The starting design is an 89-residue minibinder that lays the face of a β-sheet against a gamma-glutamylcyclotransferase from an unclassified Erythrobacter. Every structure and binding outcome here is a computed prediction, with no measured affinity behind it.

The target reads: MRLFLYGVLLGDIAQGAARRLADKIDDGFPAVATGRLYVVEDAEGPFPAFVPDPAAGPVRGMVHEVEPQVMATIDIFERAGEDYDRRSIPLYAPDGTAIPAGAYCWRGPVEGLERIEHGDFARWLDESGRRPYGA

The starting binder reads: MLKLDLEDFEYDEDDEGYIFFFLDVTYKGNDYTVAIVVKIKDGKSDLYAWVEDEDGNYILVYKEKGIKNWLDVVEEALDEVEDKIEELN

Predicted starting complex, target first:
């Protein structure tokens, strides 16, 4: 199954439990979704919230081919059906080709959350000096 | 009326305490994937059940944490899966 990751499970970001999951998936390839990206503050560190929006800008991430068993463990980590809904969304490869993939779409409120206007969580971590959710 | 039996699910487990049950269901001309996942840690279990439809909508229909014996709740989880698939039709 194709899975779009844009946050703490990215291979160059993942730590702790997220690292163990990230190590079970392939390297993937870059893609973008269209939507809004926000920062959710947690006692264990910040993590991003993606809201699909075809009128908004790019959200940068990676697409992976994931085995069903590994997908189910990621669903538990991401609290699918609680914090996020996993849905099929269109992604765009660097050549502009549309690729459908599953993505974790934020279910919670966004009022008062910091927005990452450029759509790149890895870049936001670097700019802010913050360490990601992952303990 | 839809009735599912855990014995018909594809079974797998890993070395991190996860047990997986997967079933592809066709009901009234529509296809669904059912996932029941048990996480065992420190003598307790958490059990999750999801239903995925053909459009990729992935629905959590049952969750219970801290279960002493997860087999005690499996029938309730299956009932919620059956009810959700019935509702979607």

The binder's Tyr18, Phe20, Phe22, Val37, Tyr48 and Trp50 cover a target helix running from Pro68 to Ile76. Its Trp50, Tyr58, Leu60 and Lys63 meet the following target loop, from Arg79 to Glu82, and Tyr58 extends to the target's Arg86 on a strand. At the edge, binder Asp12 hydrogen-bonds to target Gln69, and binder Glu16 forms a salt bridge with target Lys24. Each candidate carries one substitution in the binder and is compared with the parent, the best design so far.

Is p.Trp50Phe favourable or unfavourable for binding? Unfavourable, the prediction says. On the binder's fourth strand, Trp50 rests against the target's Asp75, Ile76 and Ala80 and hydrogen-bonds to the Ala80 backbone. Phenylalanine is smaller, has no ring NH to donate, and only grazes Asp75 and Ala80. A new salt bridge from binder Glu52 to target Arg86 apparently cannot make up the loss.

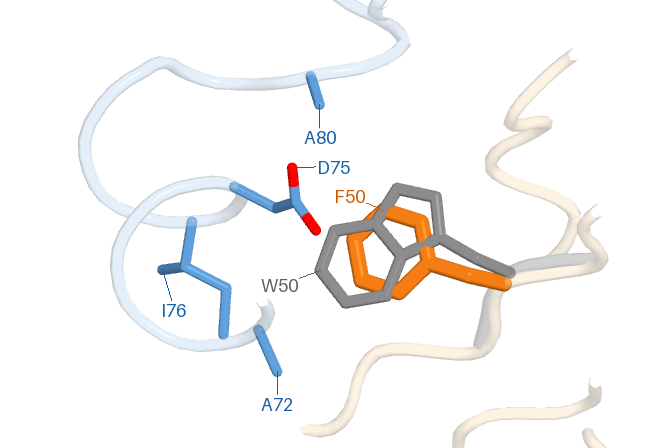
The p.Trp50Phe site beside target Asp75, Ile76 and Ala80, with the old side chain gray, the new one orange and target residues blue. Throughout, dashed lines are the polar contacts of just the one model drawn; the text counts only contacts that most of the models share.

True or false: p.Phe22Leu strengthens binding? False; predicted binding gets weaker. Phe22, on the second strand, covers the target's Pro68 and Gln69, which leucine hardly reaches. Binder Trp50 also trades its hold on target Asp75 and Ala80 for Ala72, and the Glu52 salt bridge appears. Aromatic rings stack well on proline, so greasiness alone is probably not enough here.

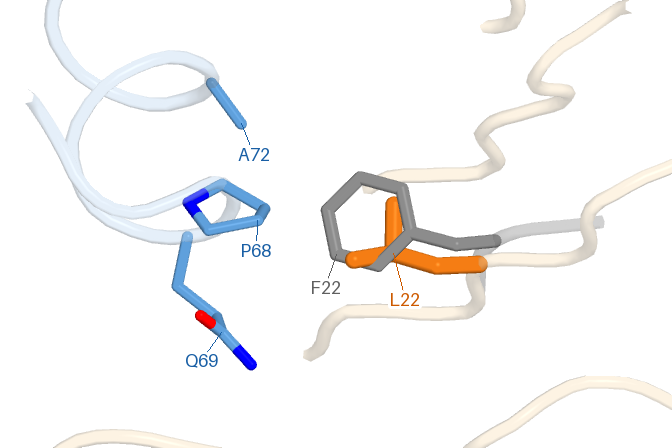
The p.Phe22Leu site with target Pro68, Gln69 and Ala72.

In what direction, if any, would p.Tyr18Arg move binding? Steeply downward, by prediction. Tyr18, also on the second strand, lies against the target's Thr73 and Ile76. With arginine there is no reliable placement of the binder from which to read contacts, but a flexible, charged chain is plausibly a poor cover for that largely nonpolar patch.

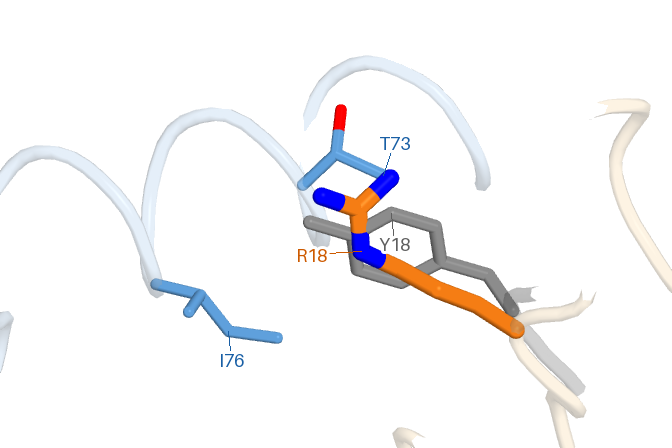
The p.Tyr18Arg site with target Thr73 and Ile76.

How does the p.Asp14Tyr variant bind compared with the parent? It is predicted to bind far more weakly. Asp14, on the first strand, just brushes the target's Lys24, whereas tyrosine settles against target Gln69 and Thr73 and hydrogen-bonds to the Val70 backbone. These added contacts do not explain the loss, and they warn us that touching more need not mean binding better.

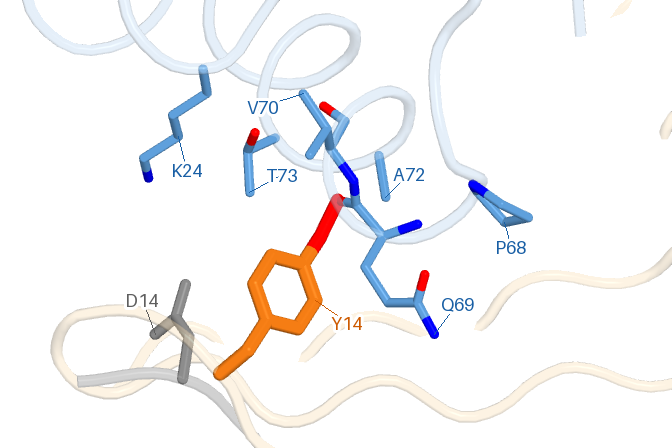
The p.Asp14Tyr site with target Lys24, Gln69, Val70 and Thr73.

Does p.Phe20Met help or hurt? It hurts predicted binding. From the middle of the second strand, Phe20 spans the target's Gln69, Ala72 and Thr73. Methionine keeps Gln69 and Ala72 but lets go of Thr73, while the Glu52 salt bridge again appears. The small target Ala72 leaves room that a broad ring seems to fill better than a slim chain.

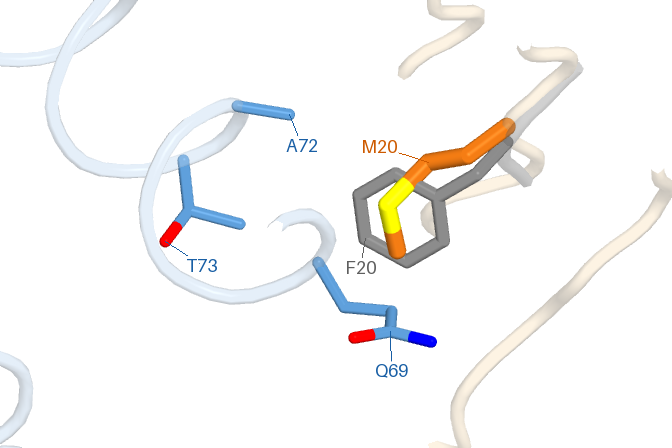
The p.Phe20Met site with target Gln69, Ala72 and Thr73.

Is it true that p.Phe20Ile strengthens binding? No; predicted binding gets much weaker, and no dependable complex emerges. Isoleucine is hydrophobic and suits a β-strand, but it carries its bulk close to the backbone. It probably cannot spread across the target's Gln69, Ala72 and Thr73 as the ring does.

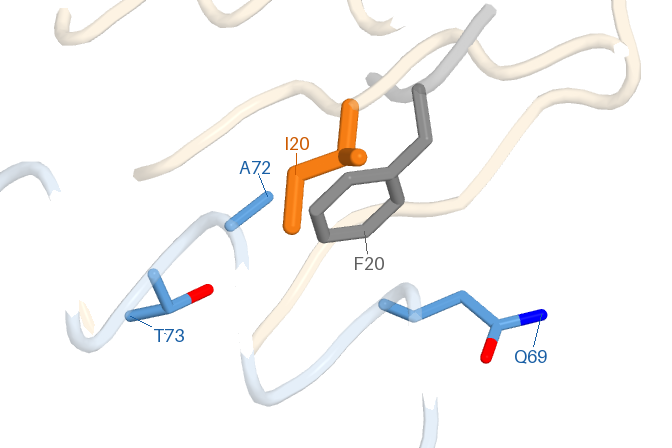
The p.Phe20Ile site with target Gln69, Ala72 and Thr73.

Which way, if any, would p.Lys63Glu move binding? Downward, in the prediction. Lys63, on the fifth strand, lies against the target's Glu82 and forms a salt bridge with it, though it also sits near the positive target Arg79. Glutamate escapes that repulsion but gives up the bridge and faces Glu82 with a like charge, which looks like a poor trade. Binder Lys65 also comes close to Arg79.

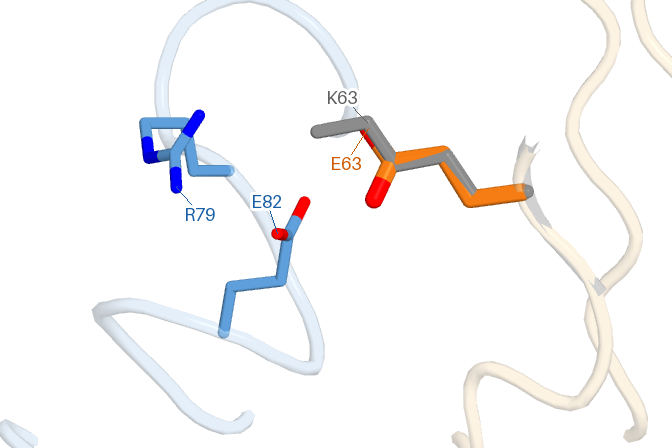
The p.Lys63Glu site with target Arg79 and Glu82.

How does the p.Lys65Glu variant compare with the parent? It is predicted to bind more tightly, and it becomes the new parent. Neither residue at this fifth-strand position holds a steady contact with the target. Elsewhere, binder Glu52 pairs with target Arg86 and binder Tyr58 gains target Gly81. Binder Trp50 picks up target Ala72 but loses Asp75 and its hydrogen bond to Ala80, and binder Asp12 stops pressing on target Gln69.

A negative charge in the general vicinity of the target's Arg79 may help at a distance, but the contacts do not settle the cause. The Glu52 bridge, remember, also appears in candidates that fare worse.

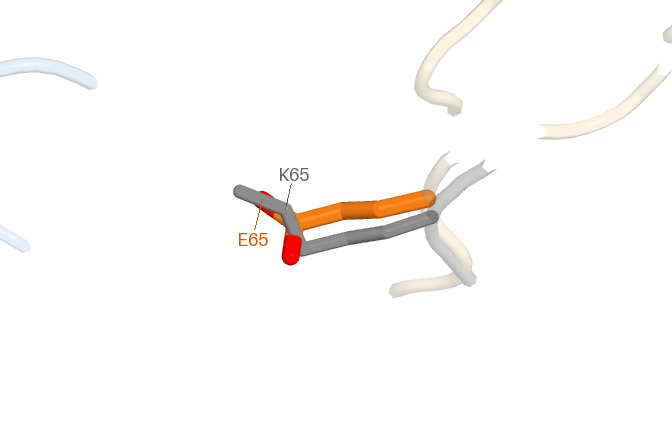
The p.Lys65Glu site, with no target residue close enough to be drawn.

Is p.Val37Phe favourable or unfavourable? Strongly unfavourable, by prediction. Val37, on the third strand, touches the target's Ile76, as does binder Tyr48. With phenylalanine the binder finds no convincing position on the target. A likely reading is that this space is already snug and a large ring crowds it.

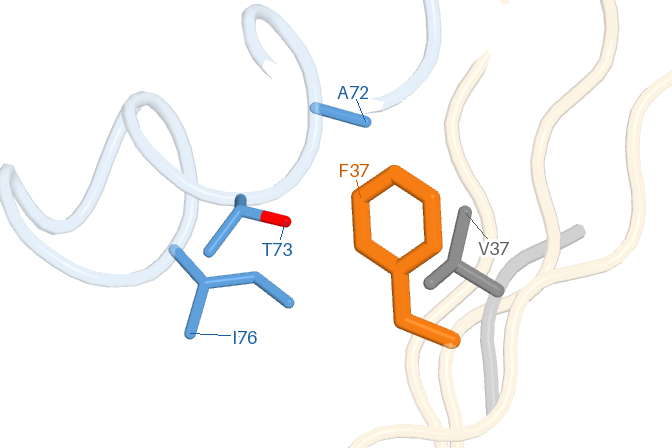
The p.Val37Phe site with target Ala72, Thr73 and Ile76.

True or false: p.Lys63Arg improves binding? False; predicted binding gets far weaker. Like lysine, arginine lies against the target's Glu82, forms the salt bridge and sits near Arg79. The only contact lost is between binder Tyr58 and target Gly81, which hardly explains so large a drop. Keeping the charge does not guarantee a harmless substitution.

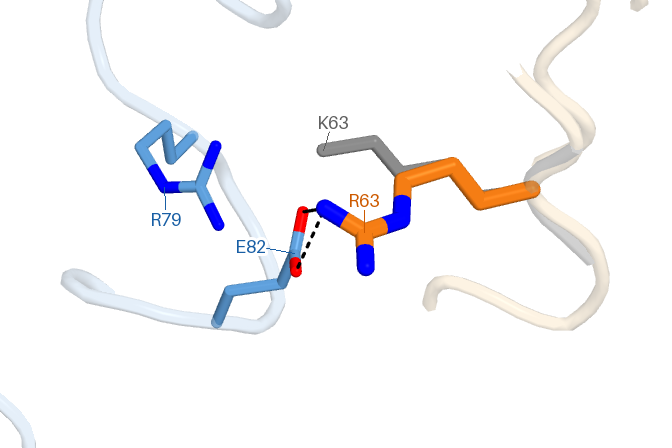
The p.Lys63Arg site with target Arg79 and Glu82.

Where, if anywhere, would p.Tyr58His move binding? Nowhere much; the prediction stays put, and so does the parent. Tyr58, on the fifth strand, contacts the target's Asp75, Ala80, Gly81 and Arg86, with a backbone-to-backbone hydrogen bond to Arg86. The smaller histidine gives up Ala80 and Gly81, but lies against Asp75 and Arg86 and hydrogen-bonds to both. Binder Trp50 shifts from target Ala72 toward Asp75 and Ile76, and binder Asp12 returns to Gln69. Tyrosine's full reach seems dispensable.

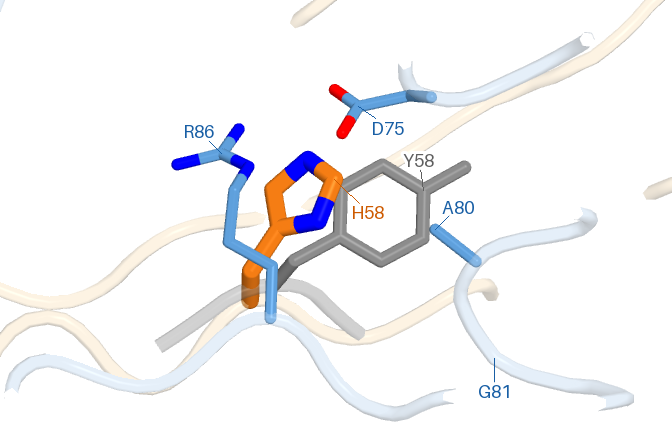
The p.Tyr58His site with target Asp75, Ala80, Gly81 and Arg86.

How does the p.Phe20Asn variant bind beside the parent? Far more weakly, the prediction says, with no trustworthy arrangement of the two proteins. Asparagine might seem a fair partner for the target's Gln69 and Thr73, but it is short and polar, and presumably leaves bare the surface around Ala72 that phenylalanine covers.

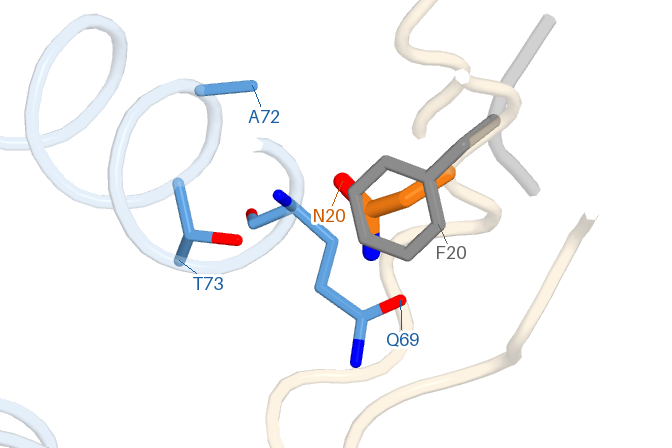
The p.Phe20Asn site with target Gln69, Ala72 and Thr73.

Is p.Phe20Arg good or bad for binding? Very bad, by prediction, and again the binder's placement is uncertain. Arginine has length, but it brings a charge to a patch, the target's Gln69, Ala72 and Thr73, with no acid to answer it. Together with methionine, isoleucine and asparagine, it suggests that this position needs a side chain both flat and nonpolar.

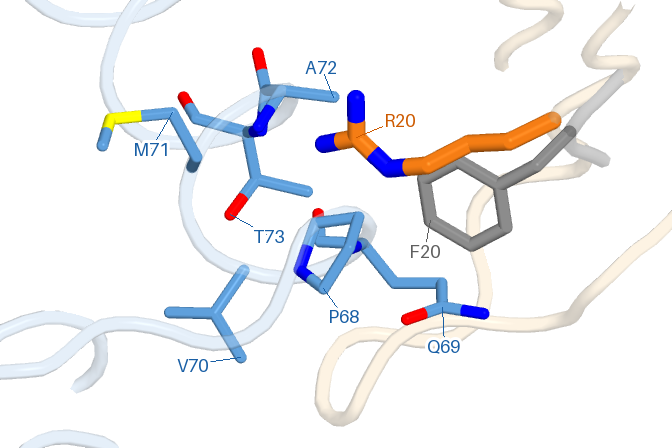
The p.Phe20Arg variant laid onto the parent's pose, with target residues Pro68 through Thr73.

Is it true that p.Asp55Gly tightens binding? No; predicted binding weakens. Asp55 sits in a binder loop and only skims the target's Ser88, and glycine makes no lasting contact. The Glu52 bridge to target Arg86 goes, as does Tyr58's contact with target Gly81, while Trp50 and Asp12 shift as they do with histidine at 58. Glycine may loosen the loop between binder Glu52 and Tyr58, so that a residue almost clear of the target still matters.

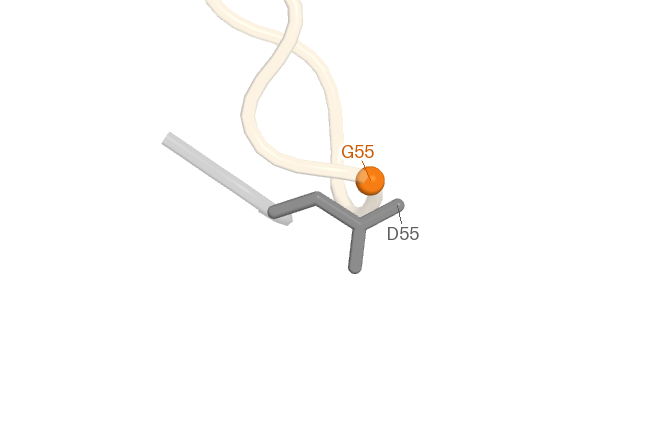
The p.Asp55Gly site, with no target residue near enough to be drawn.

In what direction, if any, would p.Tyr58Leu move binding? Upward, in the prediction, and this candidate becomes the parent. Leucine gives up the target's Ala80 and Gly81 but keeps Asp75, Arg86 and the backbone hydrogen bond to Arg86. Next door, binder Trp50 leaves target Ala72, settles on Asp75 and Ile76, and recovers its hydrogen bond to the Ala80 backbone. A compact nonpolar neighbour may let the tryptophan seat better; histidine allows similar packing, but without restoring that bond.

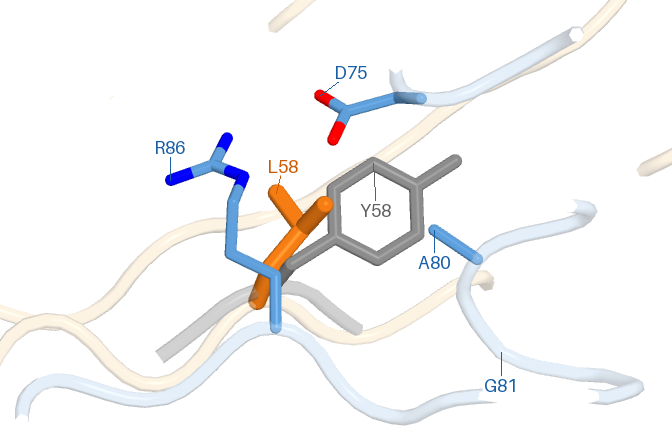
The p.Tyr58Leu site with target Asp75, Ala80, Gly81 and Arg86.

How does p.Trp50Phe compare with a parent that now carries Leu58 and Glu65? It is predicted to bind about as well, so tryptophan stays. Phenylalanine loses the target's Ala80 and the hydrogen bond, and binder Tyr18 slips off target Ile76. This time, however, the new ring sits properly against Asp75 and Ile76, which may be why a substitution that hurts the starting design is tolerated here. An outcome belongs to its background, and the hydrogen bond appears not to be essential.

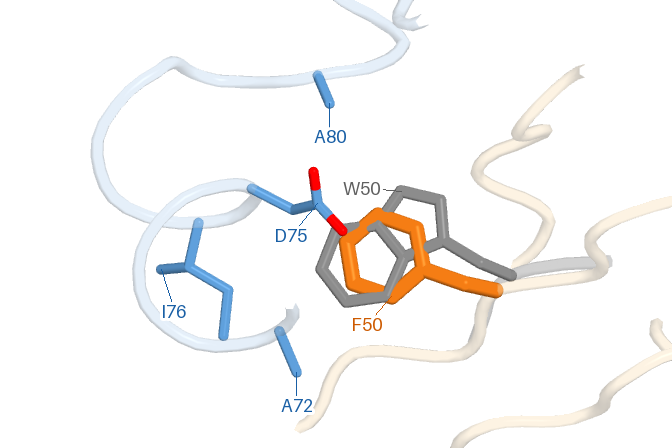
The p.Trp50Phe site in the Leu58 parent, with target Ala72, Asp75, Ile76 and Ala80.

The best design overall carries p.Tyr58Leu and p.Lys65Glu. It is predicted to bind far better than the start, through a confidently modelled interface.

Its sequence reads: MLKLDLEDFEYDEDDEGYIFFFLDVTYKGNDYTVAIVVKIKDGKSDLYAWVEDEDGNLILVYKEEGIKNWLDVVEEALDEVEDKIEELN

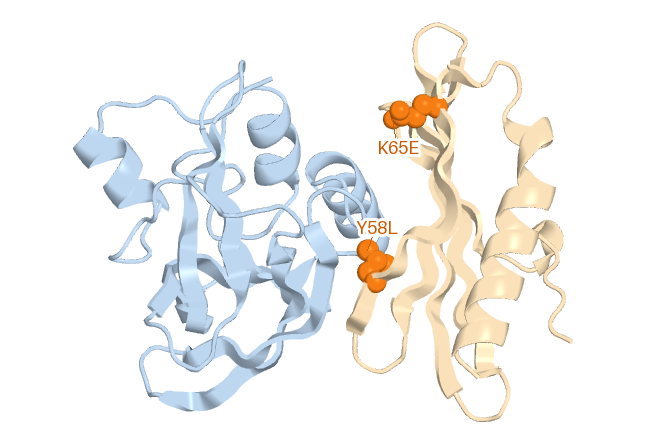
The whole final complex, with the target pale blue, the binder pale orange and the side chains that differ from the start as orange spheres.

What, then, does this target want? Along its helix, the predictions favour aromatic cover from the binder: Phe22 on Pro68 and Gln69, Phe20 across Gln69, Ala72 and Thr73, and Tyr18 on Thr73 and Ile76, with a small Val37 beside Ile76. They favour a ring at binder position 50 against the target's Asp75 and Ile76, and next to it a compact Leu58, whose backbone pairs with target Arg86. Around the edge they favour binder Lys63 for target Glu82, and glutamate over lysine at binder position 65. The binder's Asp12, Glu16, Tyr48, Glu52 and Leu60 also contact the target in the final model, but their worth is untested.

The predictions count against replacing the second strand's rings with aliphatic, polar or charged side chains, against bulky aromatics at binder positions 14 and 37, against glycine at 55, and against either glutamate or arginine at 63.